Side-chain replacements in a nanobody against a Bacteroides HNH endonuclease

The target was an HNH endonuclease from Bacteroides: MKVKNINGPENYYYPKGCKSWIEFWEKKKKPIQLVINCPACNTTIRQDKVEAAHVHKAEGKDNAEYIVPVCEHCSTRDSIYSVKDSLLLAVPE

The starting nanobody, numbered sequentially like the target, was: QVQLQESGGGLVQAGGSLRLSCAASGSTSHIFSMGWYRQAPGKQREFVAISRKKRIGYAGSVKGRFTISRDNAKNTVYLQMNSLEPEDTAVYYCNVVTREGKYWGQGTQVTVSA

Predicted complex (target, then binder):
Amino acid sequence: MKVKNINGPENYYYPKGCKSWIEFWEKKKKPIQLVINCPACNTTIRQDKVEAAHVHKAEGKDNAEYIVPVCEHCSTRDSIYSVKDSLLLAVPE
Amino acid sequence: QVQLQESGGGLVQAGGSLRLSCAASGSTSHIFSMGWYRQAPGKQREFVAISRKKRIGYAGSVKGRFTISRDNAKNTVYLQMNSLEPEDTAVYYCNVVTREGKYWGQGTQVTVSA
Repeated sequence: MKVKNINGPENYYYPKGCKSWIEFWEKKKKPIQLVINCPACNTTIRQDKVEAAHVHKAEGKDNAEYIVPVCEHCSTRDSIYSVKDSLLLAVPE
Repeated sequence: QVQLQESGGGLVQAGGSLRLSCAASGSTSHIFSMGWYRQAPGKQREFVAISRKKRIGYAGSVKGRFTISRDNAKNTVYLQMNSLEPEDTAVYYCNVVTREGKYWGQGTQVTVSA
């Protein structure tokens, strides 16, 4: 899935019962393995440096906001990048 | 292309109020967020307030004093600034994130005198 960062300060609001967006992603996805390589750039990520990027789908008509775990660099880039569809989690309205 | 028109800045005494407006015009298929940032002389631009769908956020320094609101029919975001302090003196920038791109206003000066 091609995505683009929405960007902005995401620390001002977290889902109820969560201390971060990455915690929310982990609770919803319940991954068997932690994210070790950035799904956008394939750079190895330390677990404490995984960021939940807030993105929109770059193509099509879906205007939903999603989160995806990426490295710090990819969480702030201003370009279109690709991630595996299964890693996207829709943000609650 | 989206164009931003900011208004409402000016000079005010401490304790006073101002209301900023930012109207987005032009072609876009979707607006993801509208918000406000500010930059004081010699400082980096800092976050003030954001409206993203039903979520609203504020910087800690303005919470309880500033209120962001949106008129989605007019694609306009407002910043009501109450209990202004000299430390609020800055150029205030509107920021709009759309499917097609991210846009900044030209900035409007807010000056709060002691």

All structures and effects on binding described here were predicted by computation, not measured in a laboratory.

The first mutant combined R52K and G57S in the nanobody's CDR2. R52 had formed salt bridges with target E10 and E65 and a hydrogen bond to the backbone of target N7, while G57 had grazed target Y12. The pair was predicted to weaken binding greatly. No reliable complex emerged. Lysine keeps the charge but may be unable to bridge several partners as arginine's broad guanidinium group does.

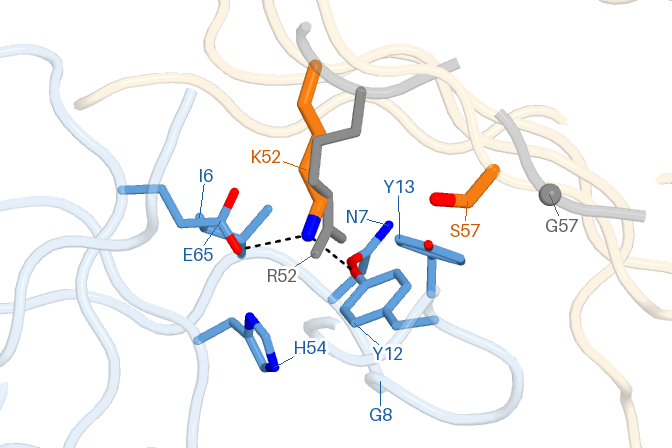
R52K and G57S near target N7, Y12 and E65, with old side chains gray, new ones orange and target residues blue. Only one of the repeated predictions is pictured each time, with dashes for its possible hydrogen bonds; only those that persist from model to model count as bonds in the text.

R52W and G57K replaced the same glutamate-bound arginine and the same glycine beside target Y12. This mutant ranked far worse than the starting design. Its placement was uncertain, plausibly because tryptophan offers the glutamates no positive charge, although K57 may also have interfered.

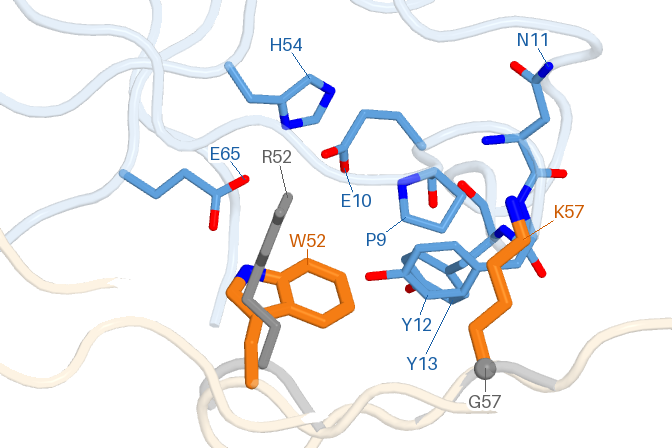
R52W and G57K, overlaid on the earlier pose, near target E10, Y12 and E65.

Next came F32G in CDR1 and R99Q in CDR3. F32 had rested against target I6, H56 and N63. R99 had lain along target H56 and hydrogen-bonded to N63 and the backbone of K57 and D62. The combination was computed to be highly unfavorable. It gave no dependable binding mode, and either the missing ring or glutamine's shorter reach could have been responsible.

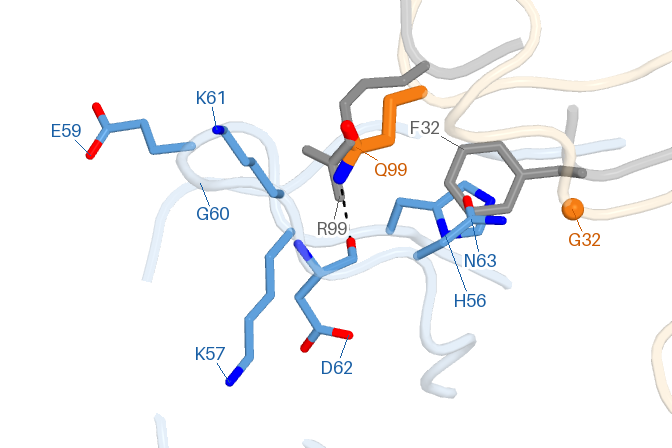
R99Q and F32G near target H56, K57, D62 and N63.

F32V altered that ring's contact with target I6, H56 and N63, alongside I56V at a CDR2 residue that had brushed target Y12. The mutant underperformed badly in silico. It could not be placed reliably. Since I56 was peripheral, the likelier cause was that valine was too small to stand in for phenylalanine.

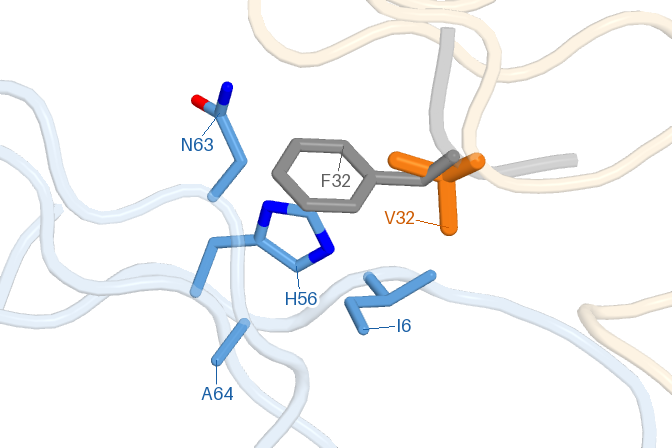
F32V near target I6, H56 and N63.

H30Y replaced a CDR1 residue lying against target N63, and A59I a CDR2 residue with no lasting target contact. Together they were predicted to strengthen binding, and this became the best design so far. Y30 still met N63, and I59 had no stable partner. Elsewhere, nanobody R52 gained contact with target I6, and nanobody K53 hydrogen-bonded to the backbone of target N63. The loops may have settled more closely, but neither replacement could be credited alone.

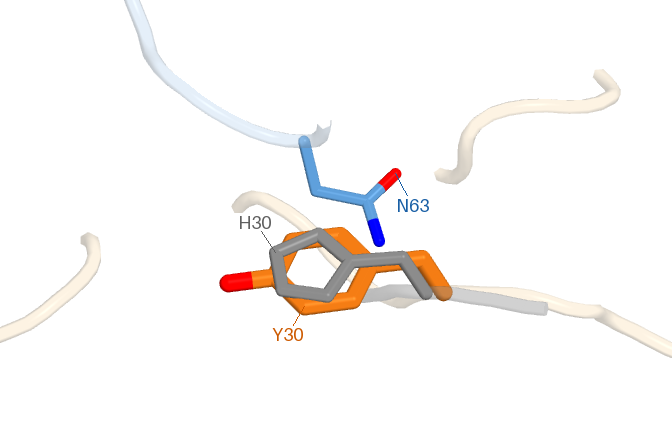
H30Y beside target N63.

K53G and R55Y followed in CDR2. K53 had made that new backbone bond, while R55 had touched target Y13 and paired with E65. The mutant ranked better, and both replacements were kept. G53 made no lasting contact, but Y55 lay against target Y13, Y14, W21 and V91, a largely aromatic patch that probably suited a ring. Nanobody I50 and R52 also gained contacts with target Y13, while K102 in CDR3 lost target N7 and its salt bridge to D78.

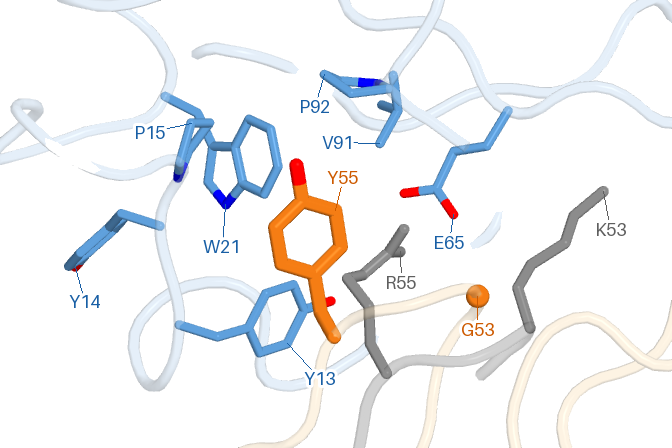
R55Y and K53G with target Y13, Y14, W21, E65 and V91.

S29V changed a CDR1 residue that had skimmed target N63, and R99Y changed the arginine bonded to the target's H56–N63 segment. Relative to the best design so far, they were predicted to be very harmful. No credible complex formed, perhaps because tyrosine could not supply arginine's array of hydrogen-bond donors.

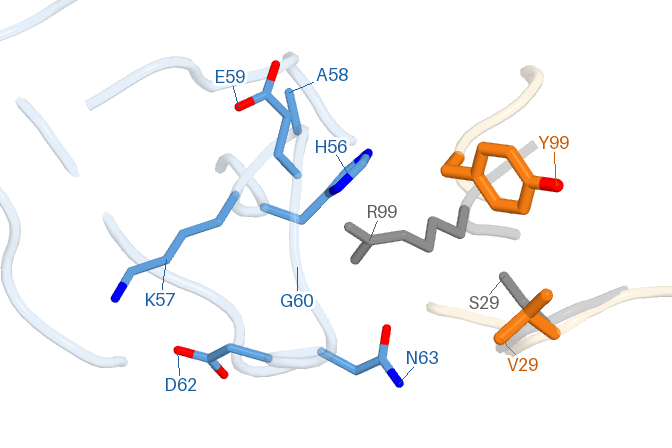
R99Y and S29V, overlaid on the earlier pose, near target H56, K57, D62 and N63.

Y55G and Y58G removed CDR2 rings, the former seated in the aromatic patch and the latter only grazing target Y12. Predicted binding weakened sharply. G55 lost the patch, G58 brushed target Y13, and the nanobody shifted, separating its F32, F47 and I50 from target I6, Y12 and Y13, respectively. Renewed contacts, including nanobody K102 with target D78, did not compensate. Y55 had probably helped hold the orientation, although the glycines may also have loosened the loop.

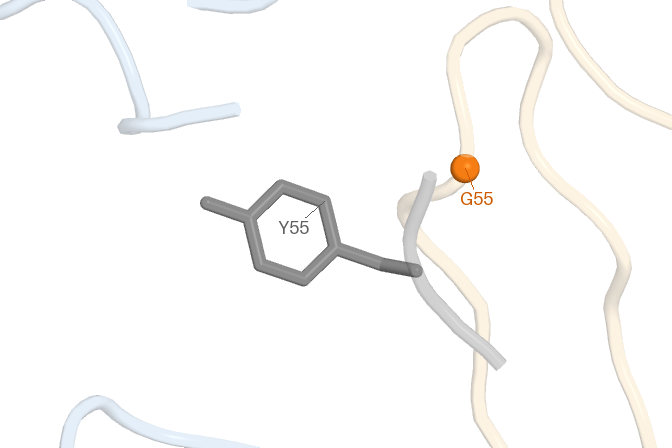
Y55G, with the old binder overlaid on the new pose and no target residue close enough to draw.

G57A was paired with V97I in CDR3. G57 had lightly touched target Y12 and Y13, and V97 had rested on target I6. The pair was computed to be favorable and was carried forward. A57 sat against both tyrosines, whereas I97 only skimmed target I6, N7 and G8, and nanobody Y55 lost target V91. The added methyl group at 57 plausibly filled a small gap, though its effect was not isolated.

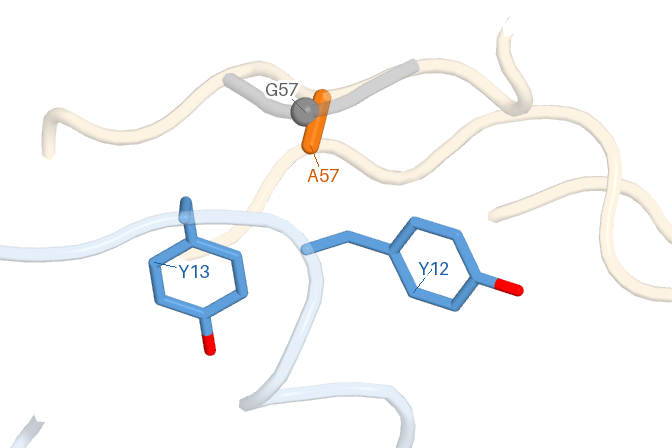
G57A beside target Y12 and Y13.

A57N replaced that alanine against the tyrosines, while R99P replaced the arginine whose backbone partners now included target G60. The mutant ranked far below the best design so far. Its docking was unresolved. Proline cannot donate hydrogen bonds and may have distorted CDR3, and asparagine may have fitted poorly against the rings.

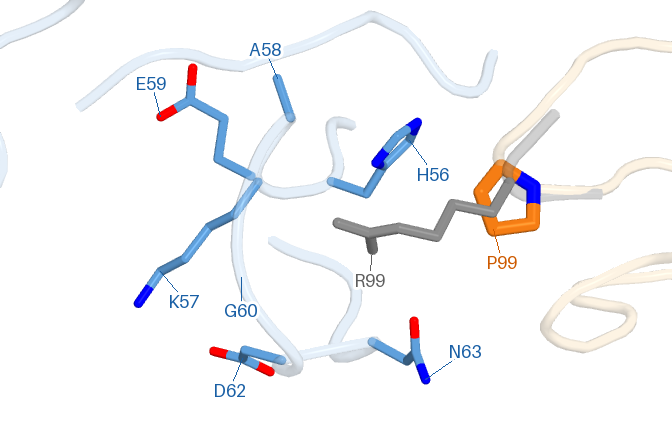
R99P, overlaid on the earlier pose, near target H56, K57, G60, D62 and N63.

S29D and I59A altered nanobody residues that made only glancing contact with target N63 and Y12, respectively. They were predicted to weaken binding substantially. Neither new residue held a target contact, and such small losses did not explain so large a decline.

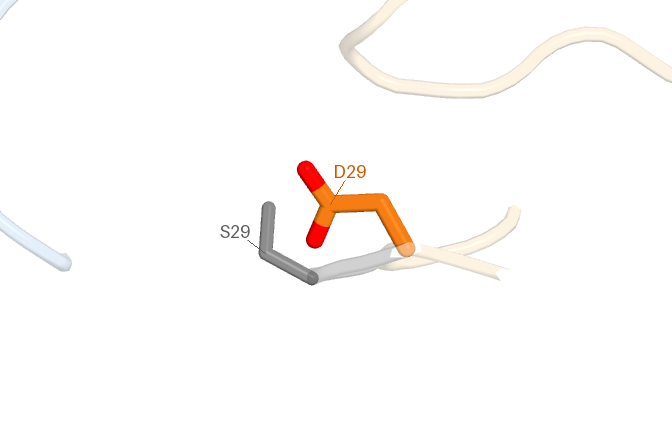
S29D, with no target residue close enough to draw.

F32S was combined with R52Q. F32 had covered target I6 and H56, while R52 had engaged target I6, N7, E10, Y13 and E65. In silico, the mutant fell far short of the best design so far. No trustworthy arrangement was found, consistent with losing both a hydrophobic surface and the charge facing the glutamates.

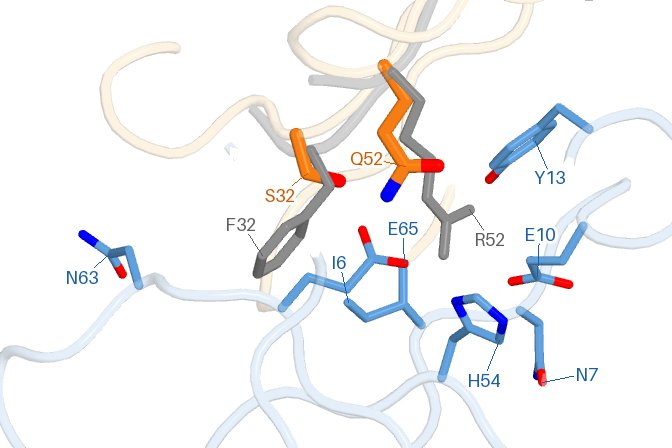
R52Q and F32S, overlaid on the earlier pose, near target I6, N7, E10, Y13 and E65.

Y58W enlarged the nanobody ring at the edge of target Y12, and R99L replaced the arginine bonded to target K57, G60, D62 and N63. The result was computed to be strongly unfavorable. W58 remained marginal, and nanobody I50 lost target Y13. L99 kept the contact with target H56 but none of the hydrogen bonds, suggesting that nonpolar contact alone was insufficient there.

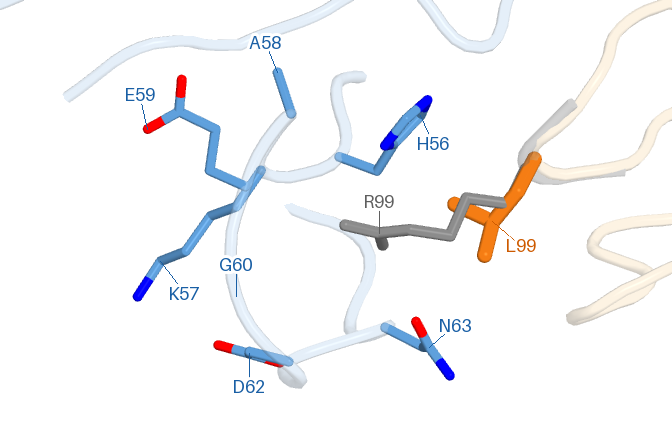
R99L near target H56, K57, G60, D62 and N63.

R52L and R99H replaced both the arginine between the target glutamates and the one along the H56–N63 segment. This mutant ranked much worse. It had no convincing pose, probably because leucine cannot form salt bridges and histidine is shorter than arginine and mostly uncharged.

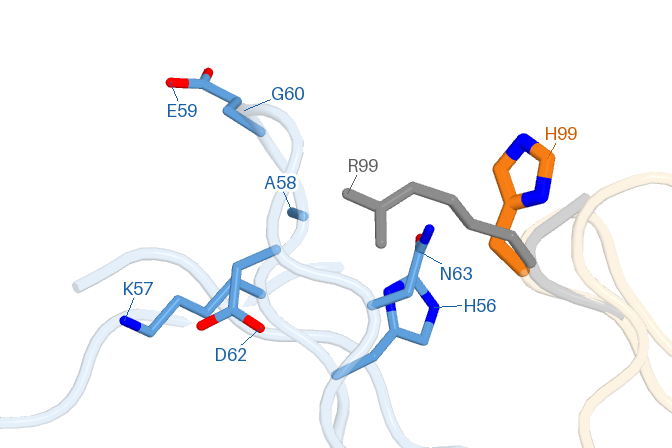
R99H, overlaid on the earlier pose, near target H56, K57, G60, D62 and N63.

Y30R and I59L changed the nanobody residues lying against target N63 and brushing target Y12. They were predicted to be markedly harmful. Yet R30 retained N63, bonded to its backbone and formed a salt bridge with target E93, while nanobody R52 gained a bond to the backbone of target I6. L59 had no lasting partner, and nanobody I50 lost target Y13. These contacts did not readily account for the outcome.

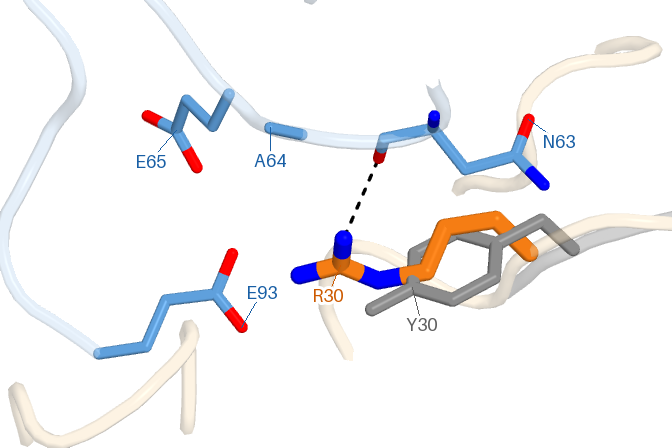
Y30R near target N63 and E93.

Y55R restored the original arginine where tyrosine had met target Y13 and W21, and R99V shortened the side chain bonded to the H56–N63 segment. The mutant underperformed by a wide margin in silico. R55 kept Y13, paired with target E65 and bonded to the backbone of target P92, but lost W21. V99 retained only target H56. Nanobody R52 also lost its salt bridge to target E10, perhaps disturbed by the neighboring charge, and the missing bonds at 99 probably added to the cost.

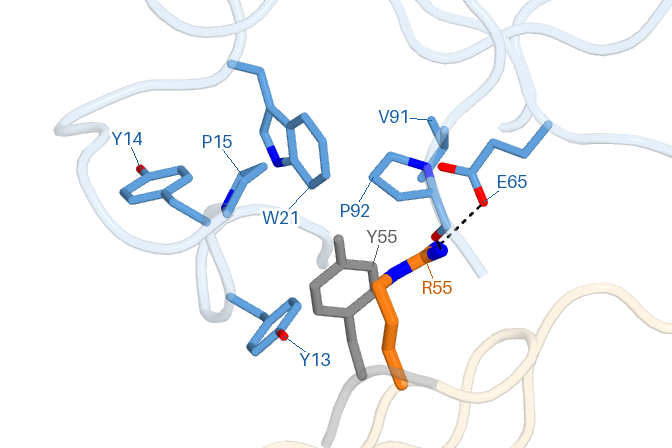
Y55R near target Y13, W21, E65 and P92.

R52Y and K54Q replaced the glutamate-bound arginine and a CDR2 lysine resting against target P92 and E93. The pair was predicted to weaken binding severely. No reliable complex was obtained, possibly because both replacements removed positive charge from beside acidic target residues.

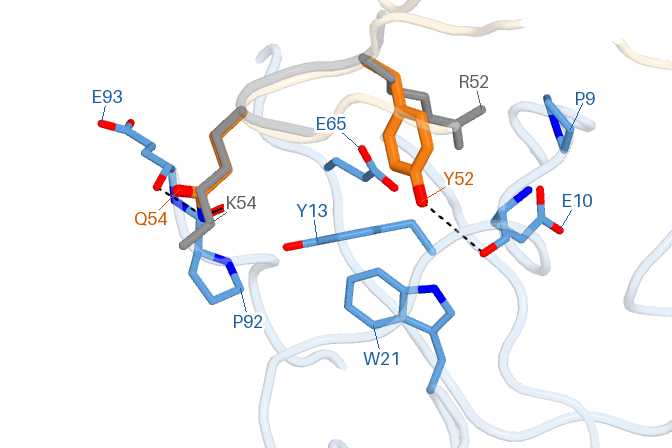
R52Y and K54Q near target E10, E65, P92 and E93.

The best design overall carried H30Y, K53G, R55Y, G57A, A59I and V97I. It ranked far better than the start, and its interface was predicted with confidence.

Its sequence was: QVQLQESGGGLVQAGGSLRLSCAASGSTSYIFSMGWYRQAPGKQREFVAISRGKYIAYIGSVKGRFTISRDNAKNTVYLQMNSLEPEDTAVYYCNVITREGKYWGQGTQVTVSA

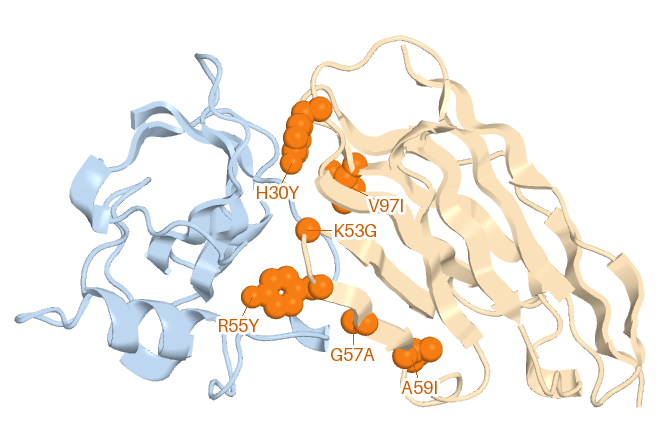
The final complex, with the target pale blue, the nanobody pale orange and side chains differing from the start as orange spheres.

The predictions favored arginine at nanobody position 52, bridging target E10 and E65, and at 99, hydrogen-bonding to target N63 and the backbone of K57, G60 and D62. Around these they favored phenylalanine at 32 against target I6 and H56, tyrosine at 55 against target Y13 and W21, and alanine at 57 against target Y12 and Y13. Nanobody F47 and I50 covered target P9 and its neighboring tyrosines, and K54 met target P92 and E93, though none was tested alone. Y30, beside target N63, and I59 were worth retaining, for less clear reasons.

The predictions argued against replacing either arginine, shrinking F32 or removing the ring at 55, and extra salt bridges were no guarantee of a better rank. Because replacements always came in pairs, the preferences at 52 and 99, which recurred across many mutants, were the best supported.